# Fitting a helical minibinder to a strand surface

An exposed set of beta strands poses a mixed chemical problem: a binder must cover greasy side chains while leaving nearby polar groups with hydrogen-bond partners or access to water. The target here, a secretion system C-terminal sorting domain-containing protein from Bacteroidota, offers such a surface, with aromatic and aliphatic residues beside charged ones and a loop histidine.

Target sequence: MKTLNTATLTRSFLTALIFLSGIAKTSAQEQARINVLPALLMSFSAANNNSAGELDWTMENQTSCKWFVIERSANANGFDSIGVVLGTNNTHSTDYSFTDNHLLSGNNYYRLRQVDMDGVSKYSKIVCVYNANIAVAEKKMQLYPNPAIATLNYTLNSPAASHATVMVYTMSGVLVIAQQQQLATGVNQQSLAISNLKSGNYFLKVVSQNGTQYDQSFVKL

Starting binder, 92 residues: MEEKEKIEERLEIIKEIYEMLENVKEKEDFVPIFQKLYELYDEMSPELQKKYSELFDIFLSEEGDVPEVKKKVKEFLKELDEEFEEKIKEEK

Computed backbone of the complex, before any changes:
């Protein structure tokens, strides 16, 4: 047999009175506001984790989201679309993620473009991830012809407009050419006069002020 | 030796993408296809990387309906396949 005390009965009485008053005042207006709440981006962040950009965001009140386009920029001015994550039309809090395994050297600015089913887009705030890993960028430079005689052409992809130093080393590490180069954002194609080099194996290194480094070897005939 | 095995693995990924492409019915079905193409992004030449970005933008556009995007993905895969095949020949 359970015992009841005066404190329990008093709390029940007061709760009942407050409850009745609250219901009469708020029911219709509160329901109307809840029914029209917009989809909300509750958080958006990015981090560099082991040379990968890990993007995380949380949404609430989604009713018509088609997808999120992940956009990236070296300079926060011109954004490239690098991925798409499908939306869920879930009114509960929903977490999303995207991993960018192809970070640009230096600054990586990200934003989300949320696209609704009717095609209308909304942008998120911009977040930034810094990548100091120069070794990733060296895979982006191509040299031709190889072997080369008088002129060496190279193509590289720069994440930002930047000043760069162009250096050629012997296999033993002796610097034999040093020049300055202006890089544009995106694909750069440049030429280097090498006719005065002795025949042998060399490294071409390009180092930009934004921290990006490109390395490739070539053969001089 | 390791470079040849790596290139052959990339060609297998391309074959898998062709199979995924045949099952595309709606525009959203391209999402995993572009994700898988992006796994190969660093292995593409700068010229193909630019074409990849243009292709992705066509996919995102209103003008990129399913037949048009499917056609352009197939054209891109052919160029990518040819580029990887050339690398194998050069290593013999």
């Amino acid at each position: 047999m359970k015992t009841l005390n005066t404190a329990t009965l008093t709390r029940s009485f007061l709760t009942a009175l407050i409850f009745l008053s609250g219901i009469a005042k708020t029911s219709a207006q509160e329901q109307a506001r809840i029914n029209v709440l917009p989809a909300l981006l509750m958080s958006f962040s990015a981090a560099n984790n082991n040379s990968a950009g890990e993007l995380d965001w949380t949404m609430e009140n989604q009713t018509s989201c088609k997808w999120f386009v992940i956009e990236r920029s070296a300079n926060a001015n011109g954004f490239d679309s690098i991925g798409v994550v499908l939306g869920t039309n879930n009114t509960h809090s929903t977490d999303y993620s995207f991993t960018d395994n192809h970070l640009l050297s230096g600054n990586n600015y990200y934003r989300l473009r949320q696209v609704d089913m009717d095609g209308v887009s909304k942008y998120s705030k911009i977040v930034c991830v810094y990548n100091a890993n120069i070794a990733v960028a060296e895979k982006k430079m191509q040299l031709y012809p190889n072997p080369a005689i008088a002129t060496l052409n190279y193509t590289l992809n720069s994440p930002a407009a930047s000043h760069a130093t162009v250096m050629v080393y012997t296999m033993s590490g002796v610097l034999v050419i040093a020049q300055q180069q202006q890089l544009a954002t995106g694909v750069n194609q440049q030429s280097l006069a090498i006719s005065n080099l002795k025949s042998g194996n060399y490294f071409l290194k390009v180092v930009s002020q934004n921290g990006t480094q490109y390395d490739q070897s070539f053969v001089k005939l | 030796m390791e470079e040849k095995e790596k290139i052959e693995e990339r060609l297998e990924i391309i074959k898998e993408i062709y199979e995924m492409l045949e099952n595309v019915k709606e525009k959203e079905d391209f999402v995993p296809i572009f994700q898988k193409l992006y796994e190969l992004y660093d292995e593409m030449s700068p010229e193909l990387q630019k074409k990849y970005s243009e292709l992705f933008d066509i996919f995102l556009s209103e003008e990129g309906d399913v037949p048009e995007v499917k056609k352009k993905v197939k054209e891109f895969l052919k160029e990518l396949d040819e580029e990887f095949e050339e690398k194998i020949k050069e290593e013999k």

None of these binders has been made or assayed, so every structure and outcome is computed. Each variant is built from, and compared with, the current lead, meaning the best design so far.

## Helix 2 across the strands and loop

What happens to binding when the binder's valine 31 is changed to tyrosine? It is predicted to deteriorate. Val31 rests against the target's Trp67, Val84 and Leu86, whereas the variant cannot be placed reliably. A large phenol ring may crowd a patch that suits a compact hydrophobic group.

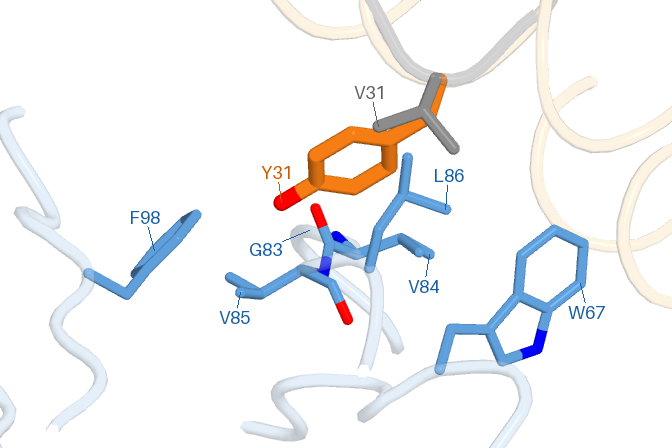
Valine 31 to tyrosine, overlaid on the earlier pose, with the old side chain gray, the new one orange and target residues including Trp67, Val84 and Leu86 blue. Dashes in these pictures mark polar contacts in a single prediction; some don't hold up in repeat predictions, and the text doesn't count them.

Does changing tyrosine 38 to glycine reduce the binder's affinity? Yes, predicted affinity falls. Tyr38 lies against the target's Ile82 and His102, and its backbone hydrogen-bonds to that histidine. The variant's position is uncertain, but glycine removes the ring and may also loosen the helix.

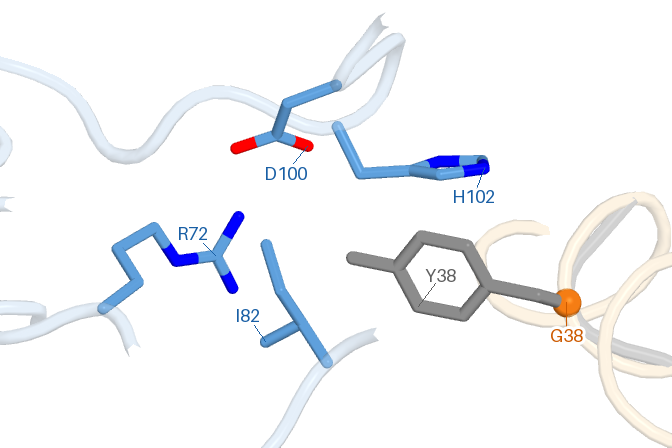
Tyrosine 38 to glycine, overlaid on the earlier pose, near target Arg72, Ile82, Asp100 and His102.

If built, would the aspartate 42 to glutamate variant beat the current lead? Probably not; it is predicted to fall short. The binder's Asp42 touches and hydrogen-bonds to target His102. Glutamate yields no dependable model; since the charge is unchanged, its extra length may be the difficulty.

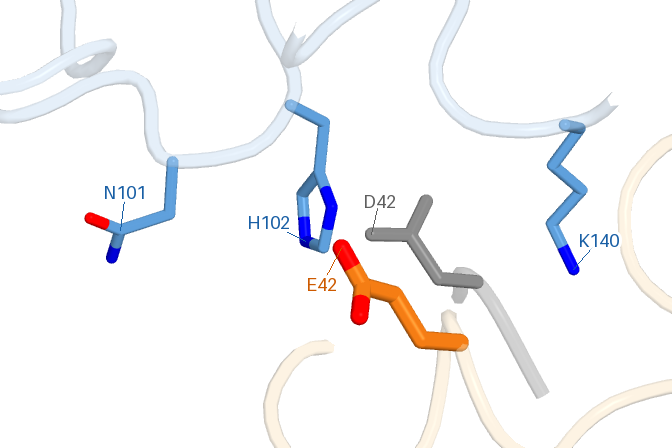
Aspartate 42 to glutamate, with target Asn101, His102 and Lys140.

What does glutamate 28 to serine do to the strength of the complex? It weakens it in the prediction. The binder's Glu28 leans on target Trp67 and Leu86. Serine may be too short to reach them, though its contacts cannot be assigned.

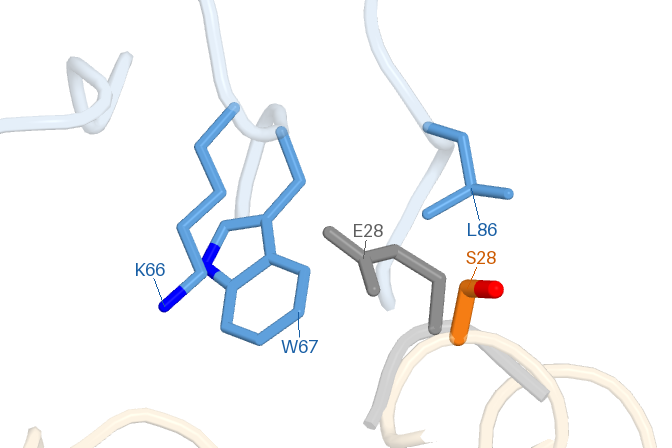
Glutamate 28 to serine, with target Lys66, Trp67 and Leu86.

Is binding preserved, improved or reduced by changing glutamate 28 to methionine? Computed binding is reduced, and no clear arrangement emerges. Methionine is long and greasy enough to cover target Trp67 and Leu86 in principle, which suggests that glutamate supplies more than a packing surface.

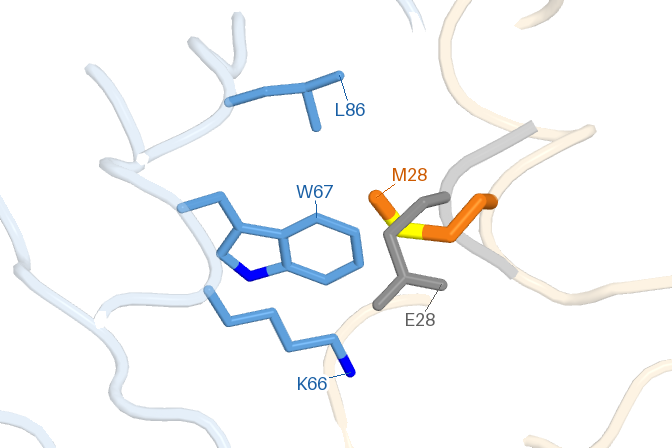
Glutamate 28 to methionine, with target Lys66, Trp67 and Leu86.

How does binding respond to glutamate 28 to glutamine? It is expected to deteriorate. Glutamine nearly copies the shape that meets target Trp67 and Leu86, yet the docking becomes uncertain. All three replacements remove a negative charge, so that charge plausibly matters, although Glu28 shows no salt bridge.

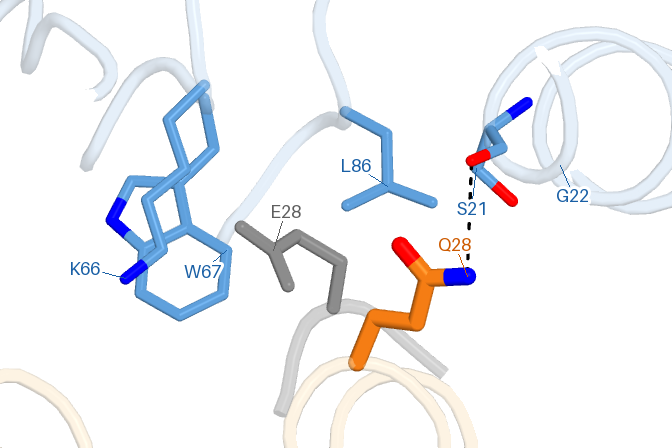
Glutamate 28 to glutamine, with target residues including Lys66, Trp67 and Leu86.

## The tryptophan patch and the histidine loop

Does changing leucine 60 to lysine lower affinity? Yes, according to the prediction. Leu60, on the binder's helix 3, contacts target Trp67 and Val69. The variant has no trustworthy placement, perhaps because burying a charge against these nonpolar groups is costly.

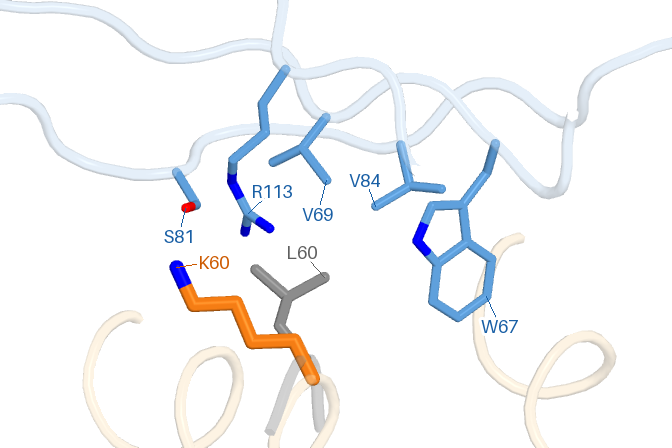
Leucine 60 to lysine, overlaid on the earlier pose, near target Trp67, Val69 and Arg113.

Would a binder carrying aspartate 42 to leucine outdo the current lead? Probably not; its modelled binding is weaker. Leucine branches like aspartate but cannot make the side-chain hydrogen bond to target His102. That loss is a possible cause, though the new contacts are unresolved.

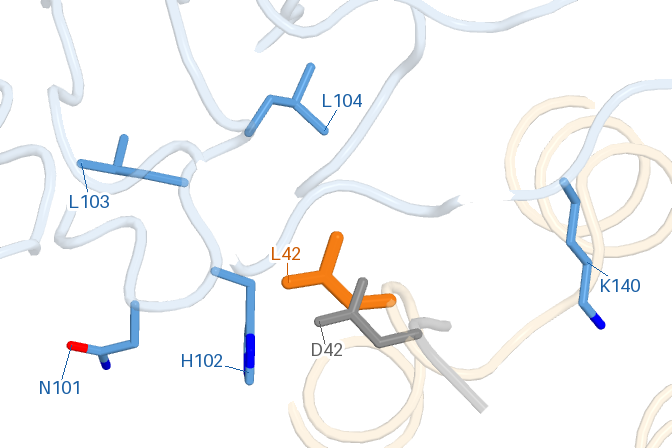
Aspartate 42 to leucine, with target residues including Asn101, His102 and Leu103.

What does leucine 60 to valine do to the complex? It is predicted to strengthen it greatly, and this variant becomes the current lead. Valine still touches target Trp67 and Val69. Meanwhile the binder's Ser53 gains contact with target Asp80, and its Asp57 gains a hydrogen bond to target Ser81. A shorter side chain that remains hydrophobic may let helix 3 settle closer to the strands.

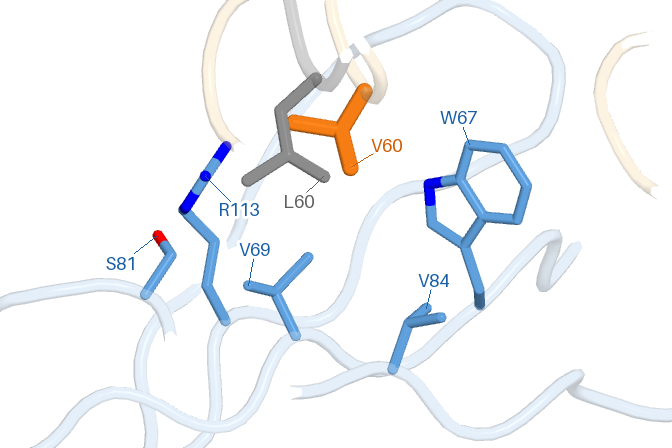
Leucine 60 to valine, with target residues including Trp67, Val69 and Ser81.

Is binding kept, improved or reduced after changing aspartate 42 to glutamine? It is sharply reduced in the prediction, with no reliable picture of what replaces the bond to target His102. Glutamate, leucine and glutamine all trail aspartate, suggesting a need for both short reach and a carboxylate.

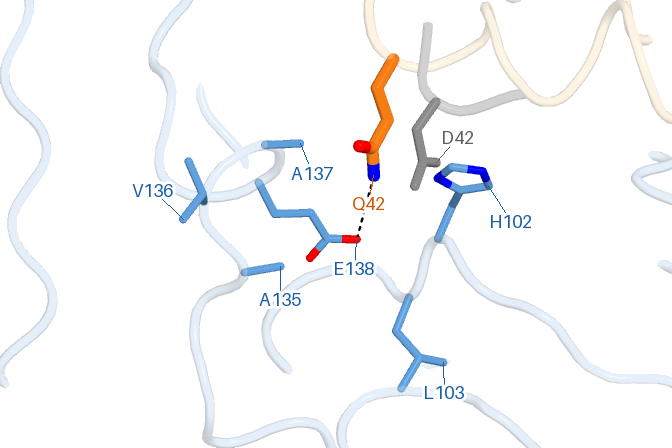
Aspartate 42 to glutamine, with target residues including His102 and Leu103.

## The polar rim

What happens to binding with serine 53 changed to histidine? It is predicted to improve, and the substitution joins Val60 in the current lead. Like serine, this helix 3 histidine touches target Asp80 and hydrogen-bonds to the backbone of target Ser81. Elsewhere, the binder's Glu28 regains contact with target Trp67. The unchanged local contacts do not explain the gain.

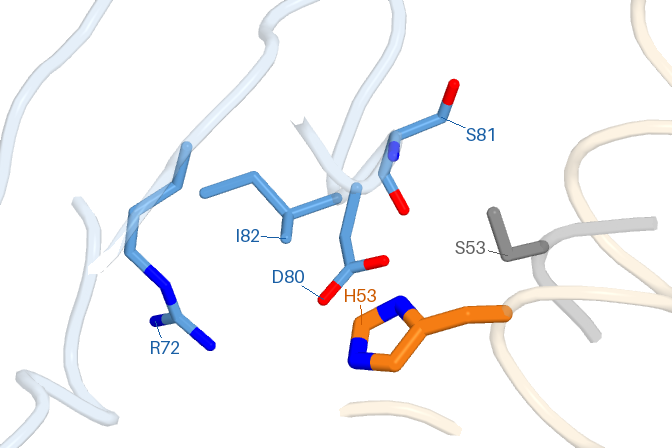
Serine 53 to histidine, with target Arg72, Asp80, Ser81 and Ile82.

Does changing tyrosine 41 to asparagine reduce affinity? Yes, computed affinity drops steeply. Tyr41, on the binder's helix 2, rests against target His102. The variant cannot be positioned with confidence, but a small amide probably offers the histidine too little surface.

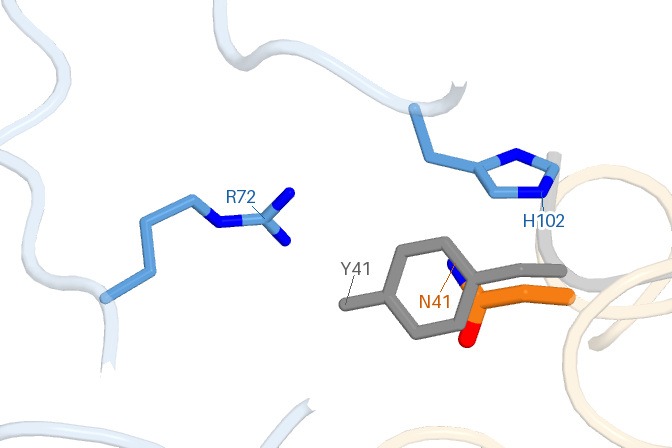
Tyrosine 41 to asparagine, with target Arg72 and His102.

Would the tyrosine 38 to leucine variant, once made, surpass the current lead? Probably not; it is predicted to fall far short. In the current lead, Tyr38 hydrogen-bonds to target Arg72 and Asp100 besides contacting Ile82 and His102. Leucine's placement is unclear, but it lacks both ring and hydroxyl, so hydrophobicity alone seems insufficient.

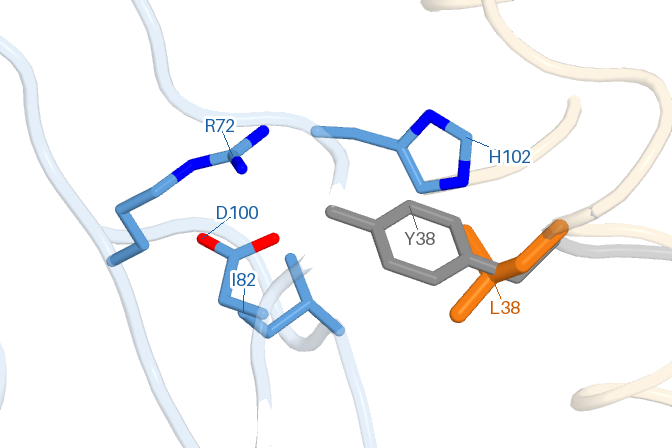
Tyrosine 38 to leucine, overlaid on the earlier pose, near target Arg72, Ile82, Asp100 and His102.

## The central strand and the helices around it

What does phenylalanine 56 to isoleucine do to the strength of the complex? The modelled complex becomes much stronger, and the substitution is carried forward. On the binder's helix 3, Phe56 spans target Ser81, Ile82, Gly83 and Val84, while isoleucine touches only the first two. However, the binder's Tyr38 now also presses on target Phe98 and Asp100, and its Tyr52 hydrogen-bonds to the backbone of target Ile82. A close approach of like charges, binder Lys27 and target Lys66, disappears. The bulky ring may have been holding the surfaces apart.

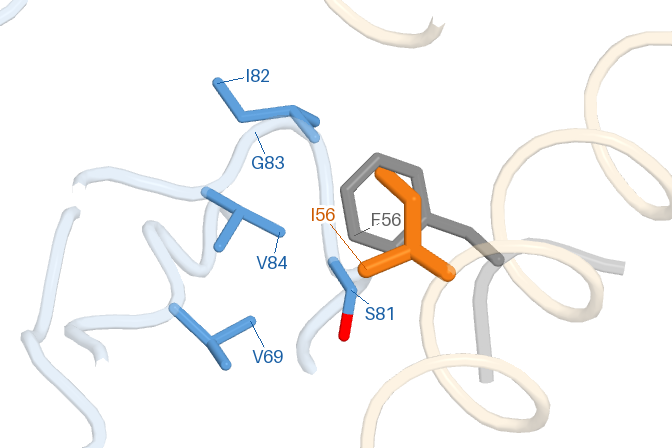
Phenylalanine 56 to isoleucine, with target Val69 and Ser81 through Val84.

Is binding preserved, improved or reduced following lysine 6 to arginine? It is predicted to stay about the same, so the current lead keeps lysine. Neither side chain at this helix 1 position makes lasting contact with the target, and both are positively charged.

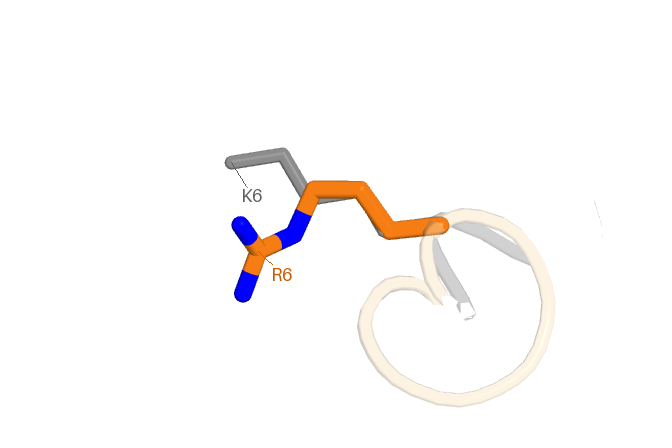
Lysine 6 to arginine, with the old binder overlaid on the new pose and no target residue close enough to draw.

What becomes of binding when tyrosine 38 is changed to histidine? It is expected to deteriorate markedly, and tyrosine stays. Histidine keeps contact with target Phe98 and His102, including the backbone hydrogen bond. It loses the hydrogen bonds to target Arg72 and Asp100 and the packing against Ile82 and Asp100. Taken with glycine and leucine, this suggests that the site rewards tyrosine's long ring and polar tip together.

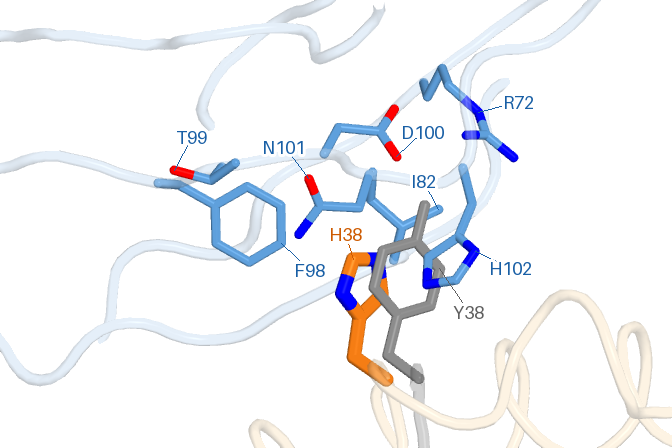
Tyrosine 38 to histidine, with target residues including Arg72, Ile82, Phe98, Asp100 and His102.

## The whole interface

The best design combines leucine 60 to valine, serine 53 to histidine and phenylalanine 56 to isoleucine. Its interface is modelled with confidence, and it is predicted to bind far better than the starting binder.

Final sequence: MEEKEKIEERLEIIKEIYEMLENVKEKEDFVPIFQKLYELYDEMSPELQKKYHELIDIFVSEEGDVPEVKKKVKEFLKELDEEFEEKIKEEK

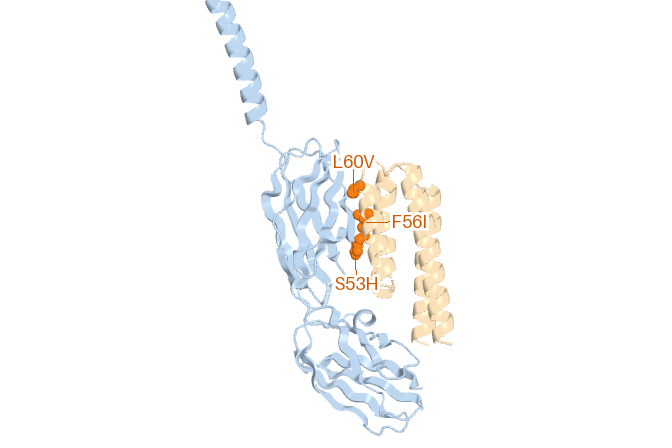
The final complex, with the target pale blue, the binder pale orange and side chains that differ from the start as orange spheres.

On helix 2, the predictions favor Tyr38 reaching target Arg72 and Asp100, with aromatic Tyr41 and short, acidic Asp42 against target His102. They also favor acidic Glu28 and compact Val31 near target Leu86.

On helix 3, they favor modest, branched hydrophobic side chains: Ile56 over target Ser81 and Ile82, and Val60 on target Trp67. His53 is preferred to serine beside target Asp80. The binder's Tyr52 and Asp57 add hydrogen bonds, Asp57 forms a salt bridge with target Arg113, and the binder's Lys27 and Phe59 help cover target Trp67, though no variant tests these four positions.

The predictions discourage extra bulk at binder positions 31 and 56, leucine or lysine at 60, losing the charge at 28, lengthening or neutralizing Asp42, and giving up the tyrosine at 38 or 41.